# Fitting a minibinder to a phosphopantetheinyl transferase

How can a small helical protein cover an oily patch while also satisfying the acids and bases around it? That is the problem at this site on a 4'-phosphopantetheinyl transferase domain-containing protein from Bacillota. All structures and binding effects here come from computation, not experiment.

Target: MAIKTFILENYPEKEKRHAAVEKAIKEYLENDKVEVLYTSKGKPYIKGTSTEKFISVTTTGTIMLCIFSDMPVGIDGEHLGRFGPENKTDYTALSERFFSEEEAEYVRDGDGDPMRFVRIWVRKEAYVKLTGKGLADFPNFSVTDGERFFAKVNGVPIKKFNINFPGNVDYLFAIAGAE

Starting binder, 63 residues: SKLTPRQKLAQRKRWVYQTKQAIRYVESLGHTDSPDYINYMEFLNAELKKLKQQVKELEIEVA

Predicted complex (target, then binder):
């Protein structure tokens, strides 16, 4: 398994974010001819490599995390500061709206713990970034049986993604595919 | 197994609440230039409007 990770600045401007990603990929590949393009749903893809390569990007907090891989991949993350005690979001109600019944039960059993919601959210986002189906697909699959997270969903590996950078303890990431 | 009109009203009010939470959460992510998120916000707002209308109709029915 060969993945390459990039930690990049999260610019407010879309053009700057896209330019930063493309610059990192061109430098890594030592090839100014490659392009990073985007589908109508905003999914990045790479043109101009000799073999097919895959990219997934998540923008959260002050960073973009970019994954480059020889295999289909999806990445998602959240900055955990969003879920502090001042946040009064009803995560059970939110899970009941977005997720499968098993996932909603998992969150409900957490008695207001936002981390149960976030652990599901980043996994589901990573998965749908890989498949390209988007948020509307969330109710159609589960990342948990209510007690533990599945290692695979529809044959796609999904797991927590650990990455070391300054401030990484303030983030939670999940990765789909690339194995 | 069929809900009474009063039970349907309670259910629709719960769905209104859940949908408002979803809208608030998606807005909080700040992905305002993502086509997937833009489209999903439009879907959620349309669902909220529909559910609010159903609540109004049920409130009249159970009054």
């Amino acid at each position: 398994m060969a993945i390459k990770t990039f930690i990049l600045e999260n610019y407010p401007e879309k053009e700057k974010r896209h330019a930063a990603v493309e610059k990192a990929i061109k430098e890594y590949l030592e090839n100014d001819k490659v392009e990073v393009l985007y589908t109508s749903k905003g999914k990045p893809y790479i043109k101009g490599t000799s073999t097919e390569k895959f990219i997934s990007v998540t923008t959260t907090g002050t960073i973009m995390l970019c994954i480059f891989s020889d295999m289909p991949v999806g990445i998602d993350g959240e900055h955990l500061g969003r879920f502090g005690p001042e946040n009064k979001t009803d995560y059970t109600a939110l899970s009941e709206r977005f997720f499968s019944e098993e996932e909603a039960e998992y969150v409900r059993d957490g008695d207001g713990d936002p981390m149960r919601f976030v652990r599901i959210w980043v996994r589901k986002e990573a998965y749908v970034k890989l498949t390209g189906k988007g948020l509307a697909d969330f109710p159609n699959f589960s990342v948990t049986d209510g007690e533990r997270f599945f290692a695979k969903v529809n044959g796609v590996p999904i797991k927590k993604f650990n990455i070391n950078f300054p401030g990484n303890v303030d983030y939670l990431f999940a990765i789909a595919g690339a194995e | 197994s069929k809900l009474t009109p009063r039970q349907k009203l309670a259910q629709r009010k719960r769905w209104v609440y859940q949908t408002k939470q979803a809208i608030r959460y998606v807005e909080s992510l700040g992905h305002t230039d993502s086509p997937d998120y833009i489209n999903y916000m439009e879907f959620l707002n349309a669902e909220l409007k529909k559910l609010k209308q159903q609540v109004k109709e049920l409130e009249i029915e159970v009054a």

The binder's first helix lies along target D90, A93, L94, R97, F98 and W121. A loop passes target K14 and R17, and the second helix meets target E125 and L135. Each mutant is made from the running best and compared with it.

## 1. A22R and D33N

What happens when A22R is combined with D33N?

Result: The mutant ranks far worse and is dropped. Binder A22 originally touches target R97 and F98, while binder D33 forms a salt bridge with target R17. Crowding an arginine near R97 or removing the loop's charge could be responsible, but the mutant's placement is too uncertain to show new contacts.

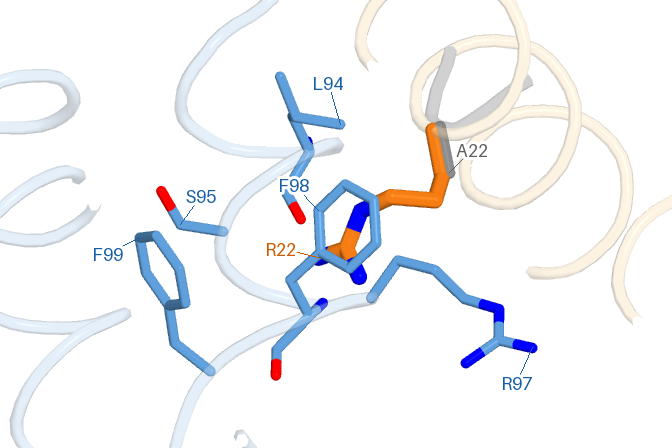
A22R overlaid on the earlier pose near target L94, R97 and F98, with the old side chain gray, the new orange and target residues blue. The close-ups each come from a single predicted structure, whose polar contacts are dashed; the description keeps to bonds found in a majority of the models.

## 2. P35A

How does P35A, early in the second helix, fare?

Result: It is predicted to improve binding and becomes the running best. Proline touches target S40, K41 and G42; alanine keeps only G42. The whole binder shifts, bringing its W15 and Q18 against target R97 and its A22 against target L94. This reseating may explain the gain.

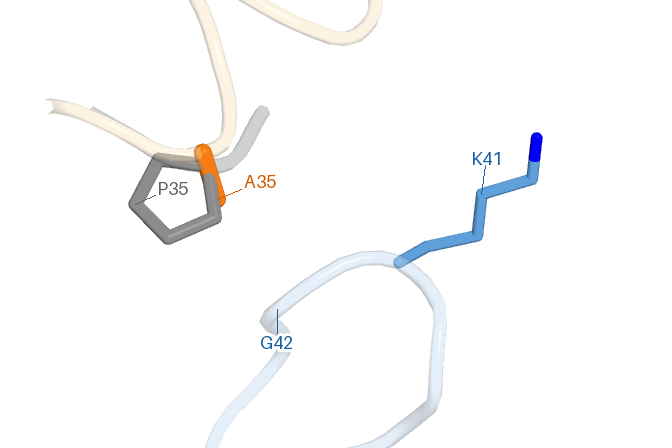
P35A near target K41 and G42, with the old binder overlaid on the new pose.

## 3. A35Y

What does A35Y do at the same position?

Result: The ranking holds level, so alanine stays. Tyrosine extends the contact from target G42 to K41 and K43, but hydrogen bonds from binder D33 and N39 disappear, possibly offsetting the added surface.

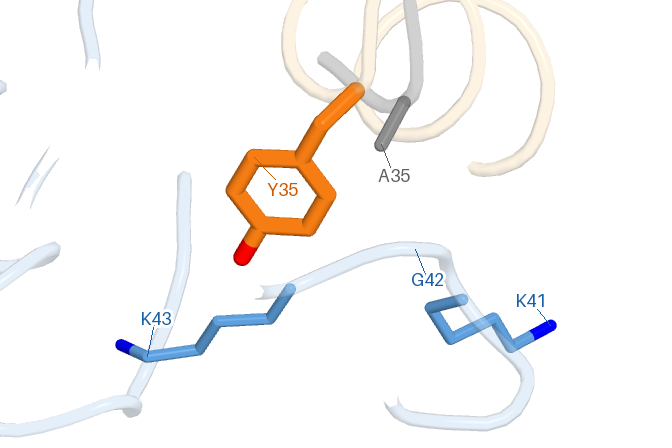
A35Y beside target K41, G42 and K43.

## 4. A22M

How does the first helix respond to A22M?

Result: Predicted binding is about the same, and A22 remains. Methionine keeps alanine's contacts with target L94 and F98 and also reaches W121. The oily patch seems to accommodate a flexible chain without rewarding it.

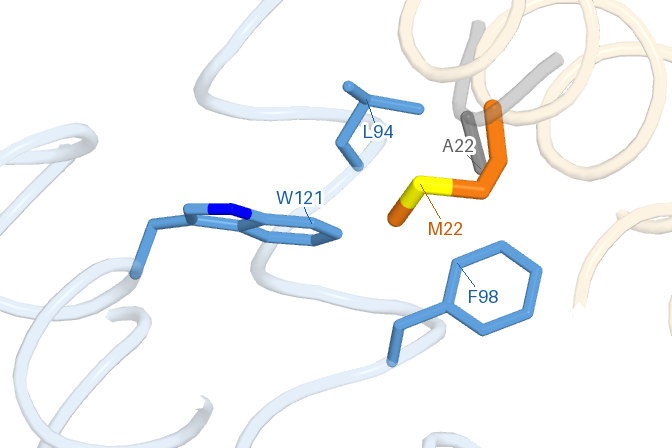
A22M among target L94, F98 and W121.

## 5. P5T and L29K

What follows from pairing P5T with L29K?

Result: The pair ranks better, and both replacements carry forward. Binder position 5 has no lasting target contact either way. At 29, leucine rests against target R82; lysine retains that contact and adds a salt bridge to target E78. Charge pairing is the likelier explanation, though neither replacement is tested alone.

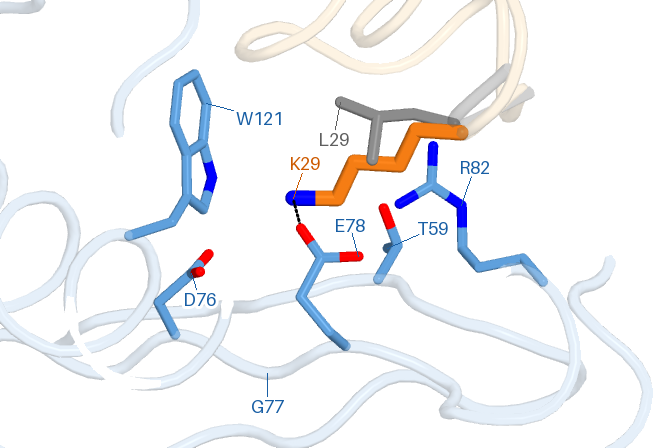
L29K near target D76, E78 and R82.

## 6. A22M and Y40V

How does A22M fare alongside Y40V?

Result: Together they are predicted to impair binding and are discarded. Methionine again reaches target W121. Binder Y40 touches target W121 and L135 and hydrogen-bonds to E125, whereas the short, nonpolar valine only grazes E125 and L135. Since A22M alone was neutral on an earlier background, suspicion falls on Y40V.

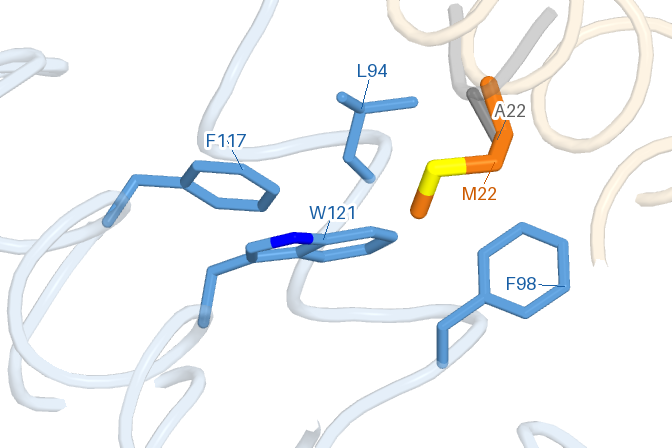
A22M near target L94, F98, F117 and W121.

## 7. S34D and Y40K

What is the effect of S34D with Y40K?

Result: This mutant ranks better and takes over as the running best. In the binder's loop, S34 merely brushes target T59, while aspartate forms a salt bridge with target R17. Lysine at 40 preserves tyrosine's contacts with target W121 and L135 and pairs its charge with E125. Either new bridge, or both, could contribute.

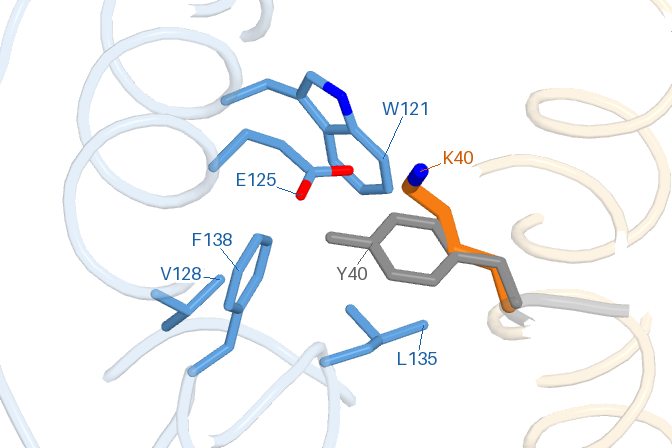
Y40K beside target W121, E125 and L135.

## 8. W15E

What does W15E do in the first helix?

Result: Predicted binding hardly changes, so W15 stays. Both side chains lie against target R97, and glutamate adds a salt bridge. Meanwhile, binder Q18 loses its hydrogen bond to target E96. A new charge pair evidently does not guarantee a better ranking.

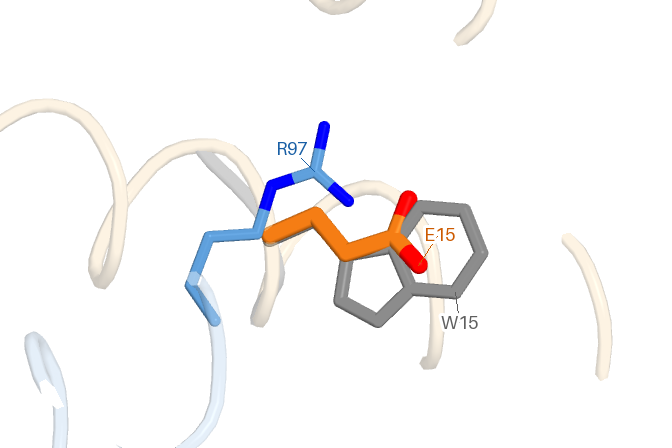
W15E beside target R97.

## 9. Y25I and H31Y

How do Y25I and H31Y fare together?

Result: They rank about level with the running best and are not kept. Isoleucine loses tyrosine's side-chain hydrogen bonds to target E78 and R82 but still nestles among F83, Y91, L94, F117 and W121. In the binder's loop, Y31 keeps histidine's contacts with target T59 and G61 and adds T60. Opposing effects could be cancelling.

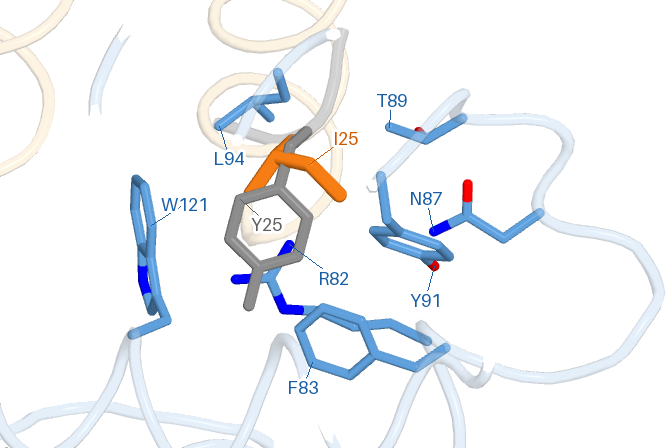
Y25I among target R82, F83, Y91, L94 and W121.

## 10. V26S

What comes of V26S, also in the first helix?

Result: No real change in binding is predicted, and valine stays. Valine leans on target W121, which the smaller, polar serine scarcely reaches. That contact appears dispensable.

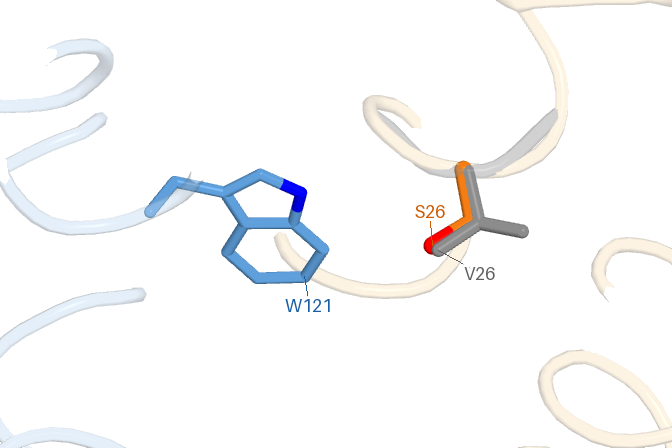
V26S next to target W121.

## 11. K40N

How does K40N compare?

Result: It ranks about the same, leaving lysine in place. Asparagine gives up target W121, keeps L135 and exchanges the salt bridge to E125 for a hydrogen bond. Taken with tyrosine and valine, this suggests that position 40 needs a polar partner for E125, though not necessarily a charged one.

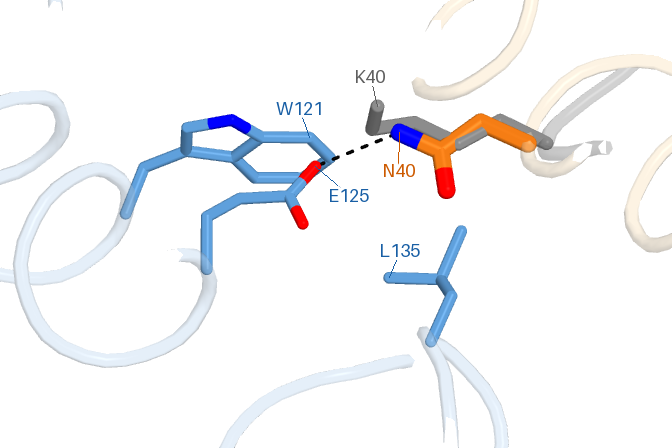
K40N near target W121, E125 and L135.

## 12. R24N

What does R24N change?

Result: The ranking barely moves, and R24 is retained. From the first helix, arginine lies along target loop residues K88 and T89; asparagine only skims T89. Those contacts seem to contribute little.

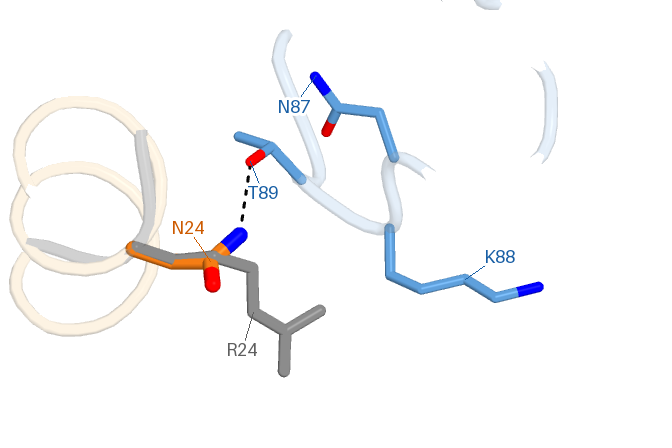
R24N near target N87, K88 and T89.

## 13. W15N and Y25R

What happens with W15N and Y25R combined?

Result: Predicted binding is greatly impaired, and neither is kept. Asparagine, like tryptophan, touches target R97. Arginine at 25 forms a salt bridge with target E78 but loses F83 and Y91 and brings positive charge close to R82. Because W15E was tolerated, the likelier cause is a charge in this largely hydrophobic pocket.

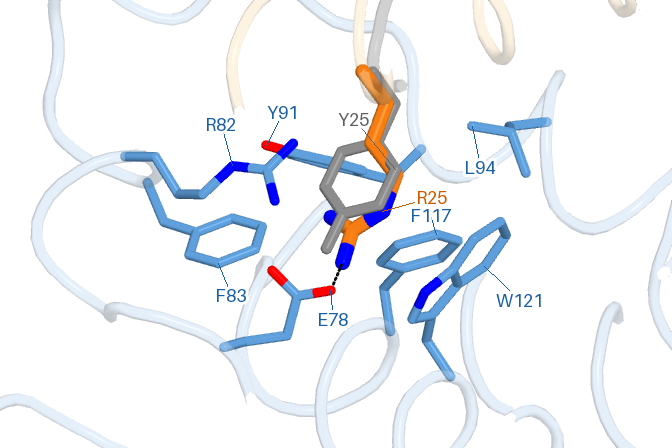
Y25R among target E78, R82, F83, Y91 and W121.

## 14. W15F

What is the effect of W15F alone?

Result: The mutant ties with the running best, which keeps W15. The smaller ring still meets target R97, suggesting again that tryptophan is not essential.

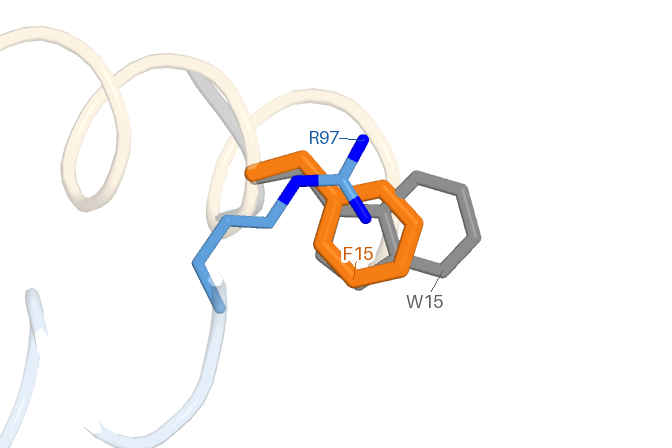
W15F beside target R97.

## 15. A22I and D33T

How does A22I fare with D33T?

Result: The combination ranks far worse and is set aside. Isoleucine adds target W121 and L135 to alanine's contacts, but its branched shape may fit less readily than methionine. Threonine loses aspartate's contacts with target K14 and reduces the R17 salt bridge to a hydrogen bond. Either replacement could be costly.

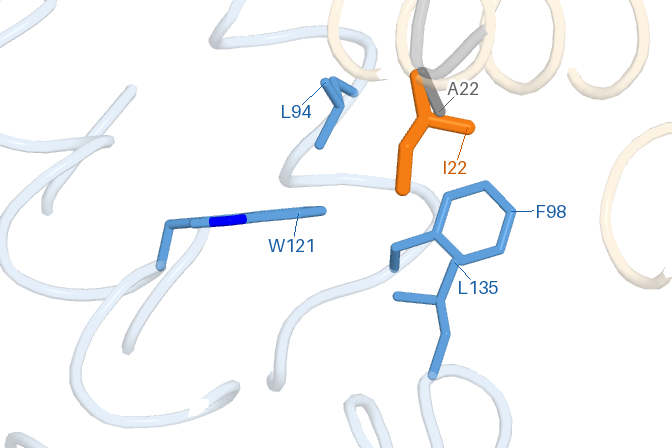
A22I among target L94, F98, W121 and L135.

## 16. L51Q

What does L51Q do farther along the second helix?

Result: Binding is predicted to stay much as it is, and L51 remains. Both leucine and glutamine only graze target R97, so this position probably matters little to the interface.

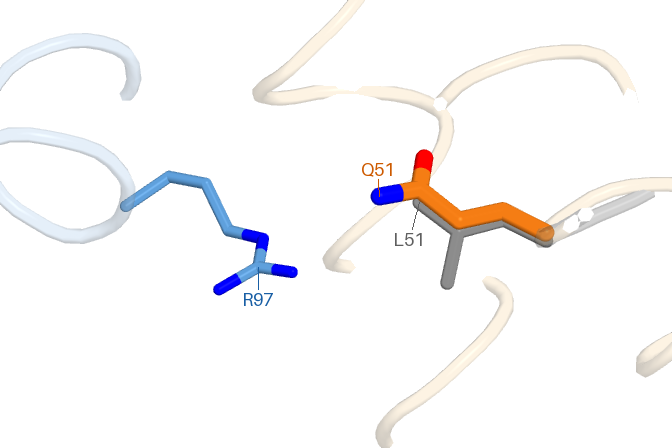
L51Q near target R97.

## 17. Q18E and A22I

What follows when Q18E accompanies A22I?

Result: These replacements are predicted to impair binding and are not adopted. Glutamate still touches target A93 and R97, but loses glutamine's hydrogen bond to E96 and sets acid beside acid. Isoleucine keeps target L94 and F98 and adds R97, while binder Y17 and Q21 lose contacts with target D90. Several neutral mutants also lose the E96 bond, so repulsion or crowding is more plausible.

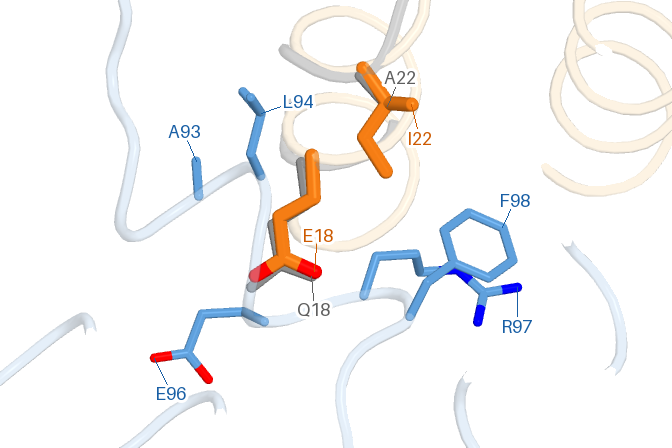
Q18E and A22I near target A93, L94, E96, R97 and F98.

## The best design

The best design, from mutant 7, carries P5T, L29K, S34D, P35A and Y40K. It ranks far better than the start, and its interface is predicted with confidence.

Final binder: SKLTTRQKLAQRKRWVYQTKQAIRYVESKGHTDDADYINKMEFLNAELKKLKQQVKELEIEVA

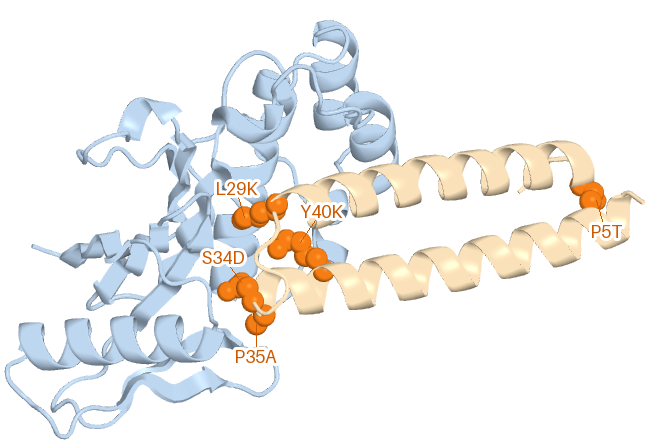
The final complex, with the target pale blue, the binder pale orange and side chains that differ from the start as orange spheres.

## What this target wants

The predictions favor a hydrophobic center flanked by matching polar groups. Binder position 25 suits tyrosine, or possibly isoleucine, in the pocket lined by target F83, Y91, L94, F117 and W121. Position 22 suits alanine or flexible methionine against target L94 and F98. Binder F43 and L44 cover target L135, and binder Y17 and Q21 hydrogen-bond to target D90, though none of these is varied.

Around that center, the favored design has lysine at 29 for target E78, aspartates at 33 and 34 for target R17, and a hydrogen-bond donor at 40 for target E125. Alanine is preferred to proline at 35. Binder positions 15, 24, 26 and 51 appear tolerant.

The predictions discourage arginine at 22 or 25, isoleucine at 22, glutamate at 18, valine at 40 and loss of the acid at 33. Each appears only in a double mutant, so its individual cost remains an inference.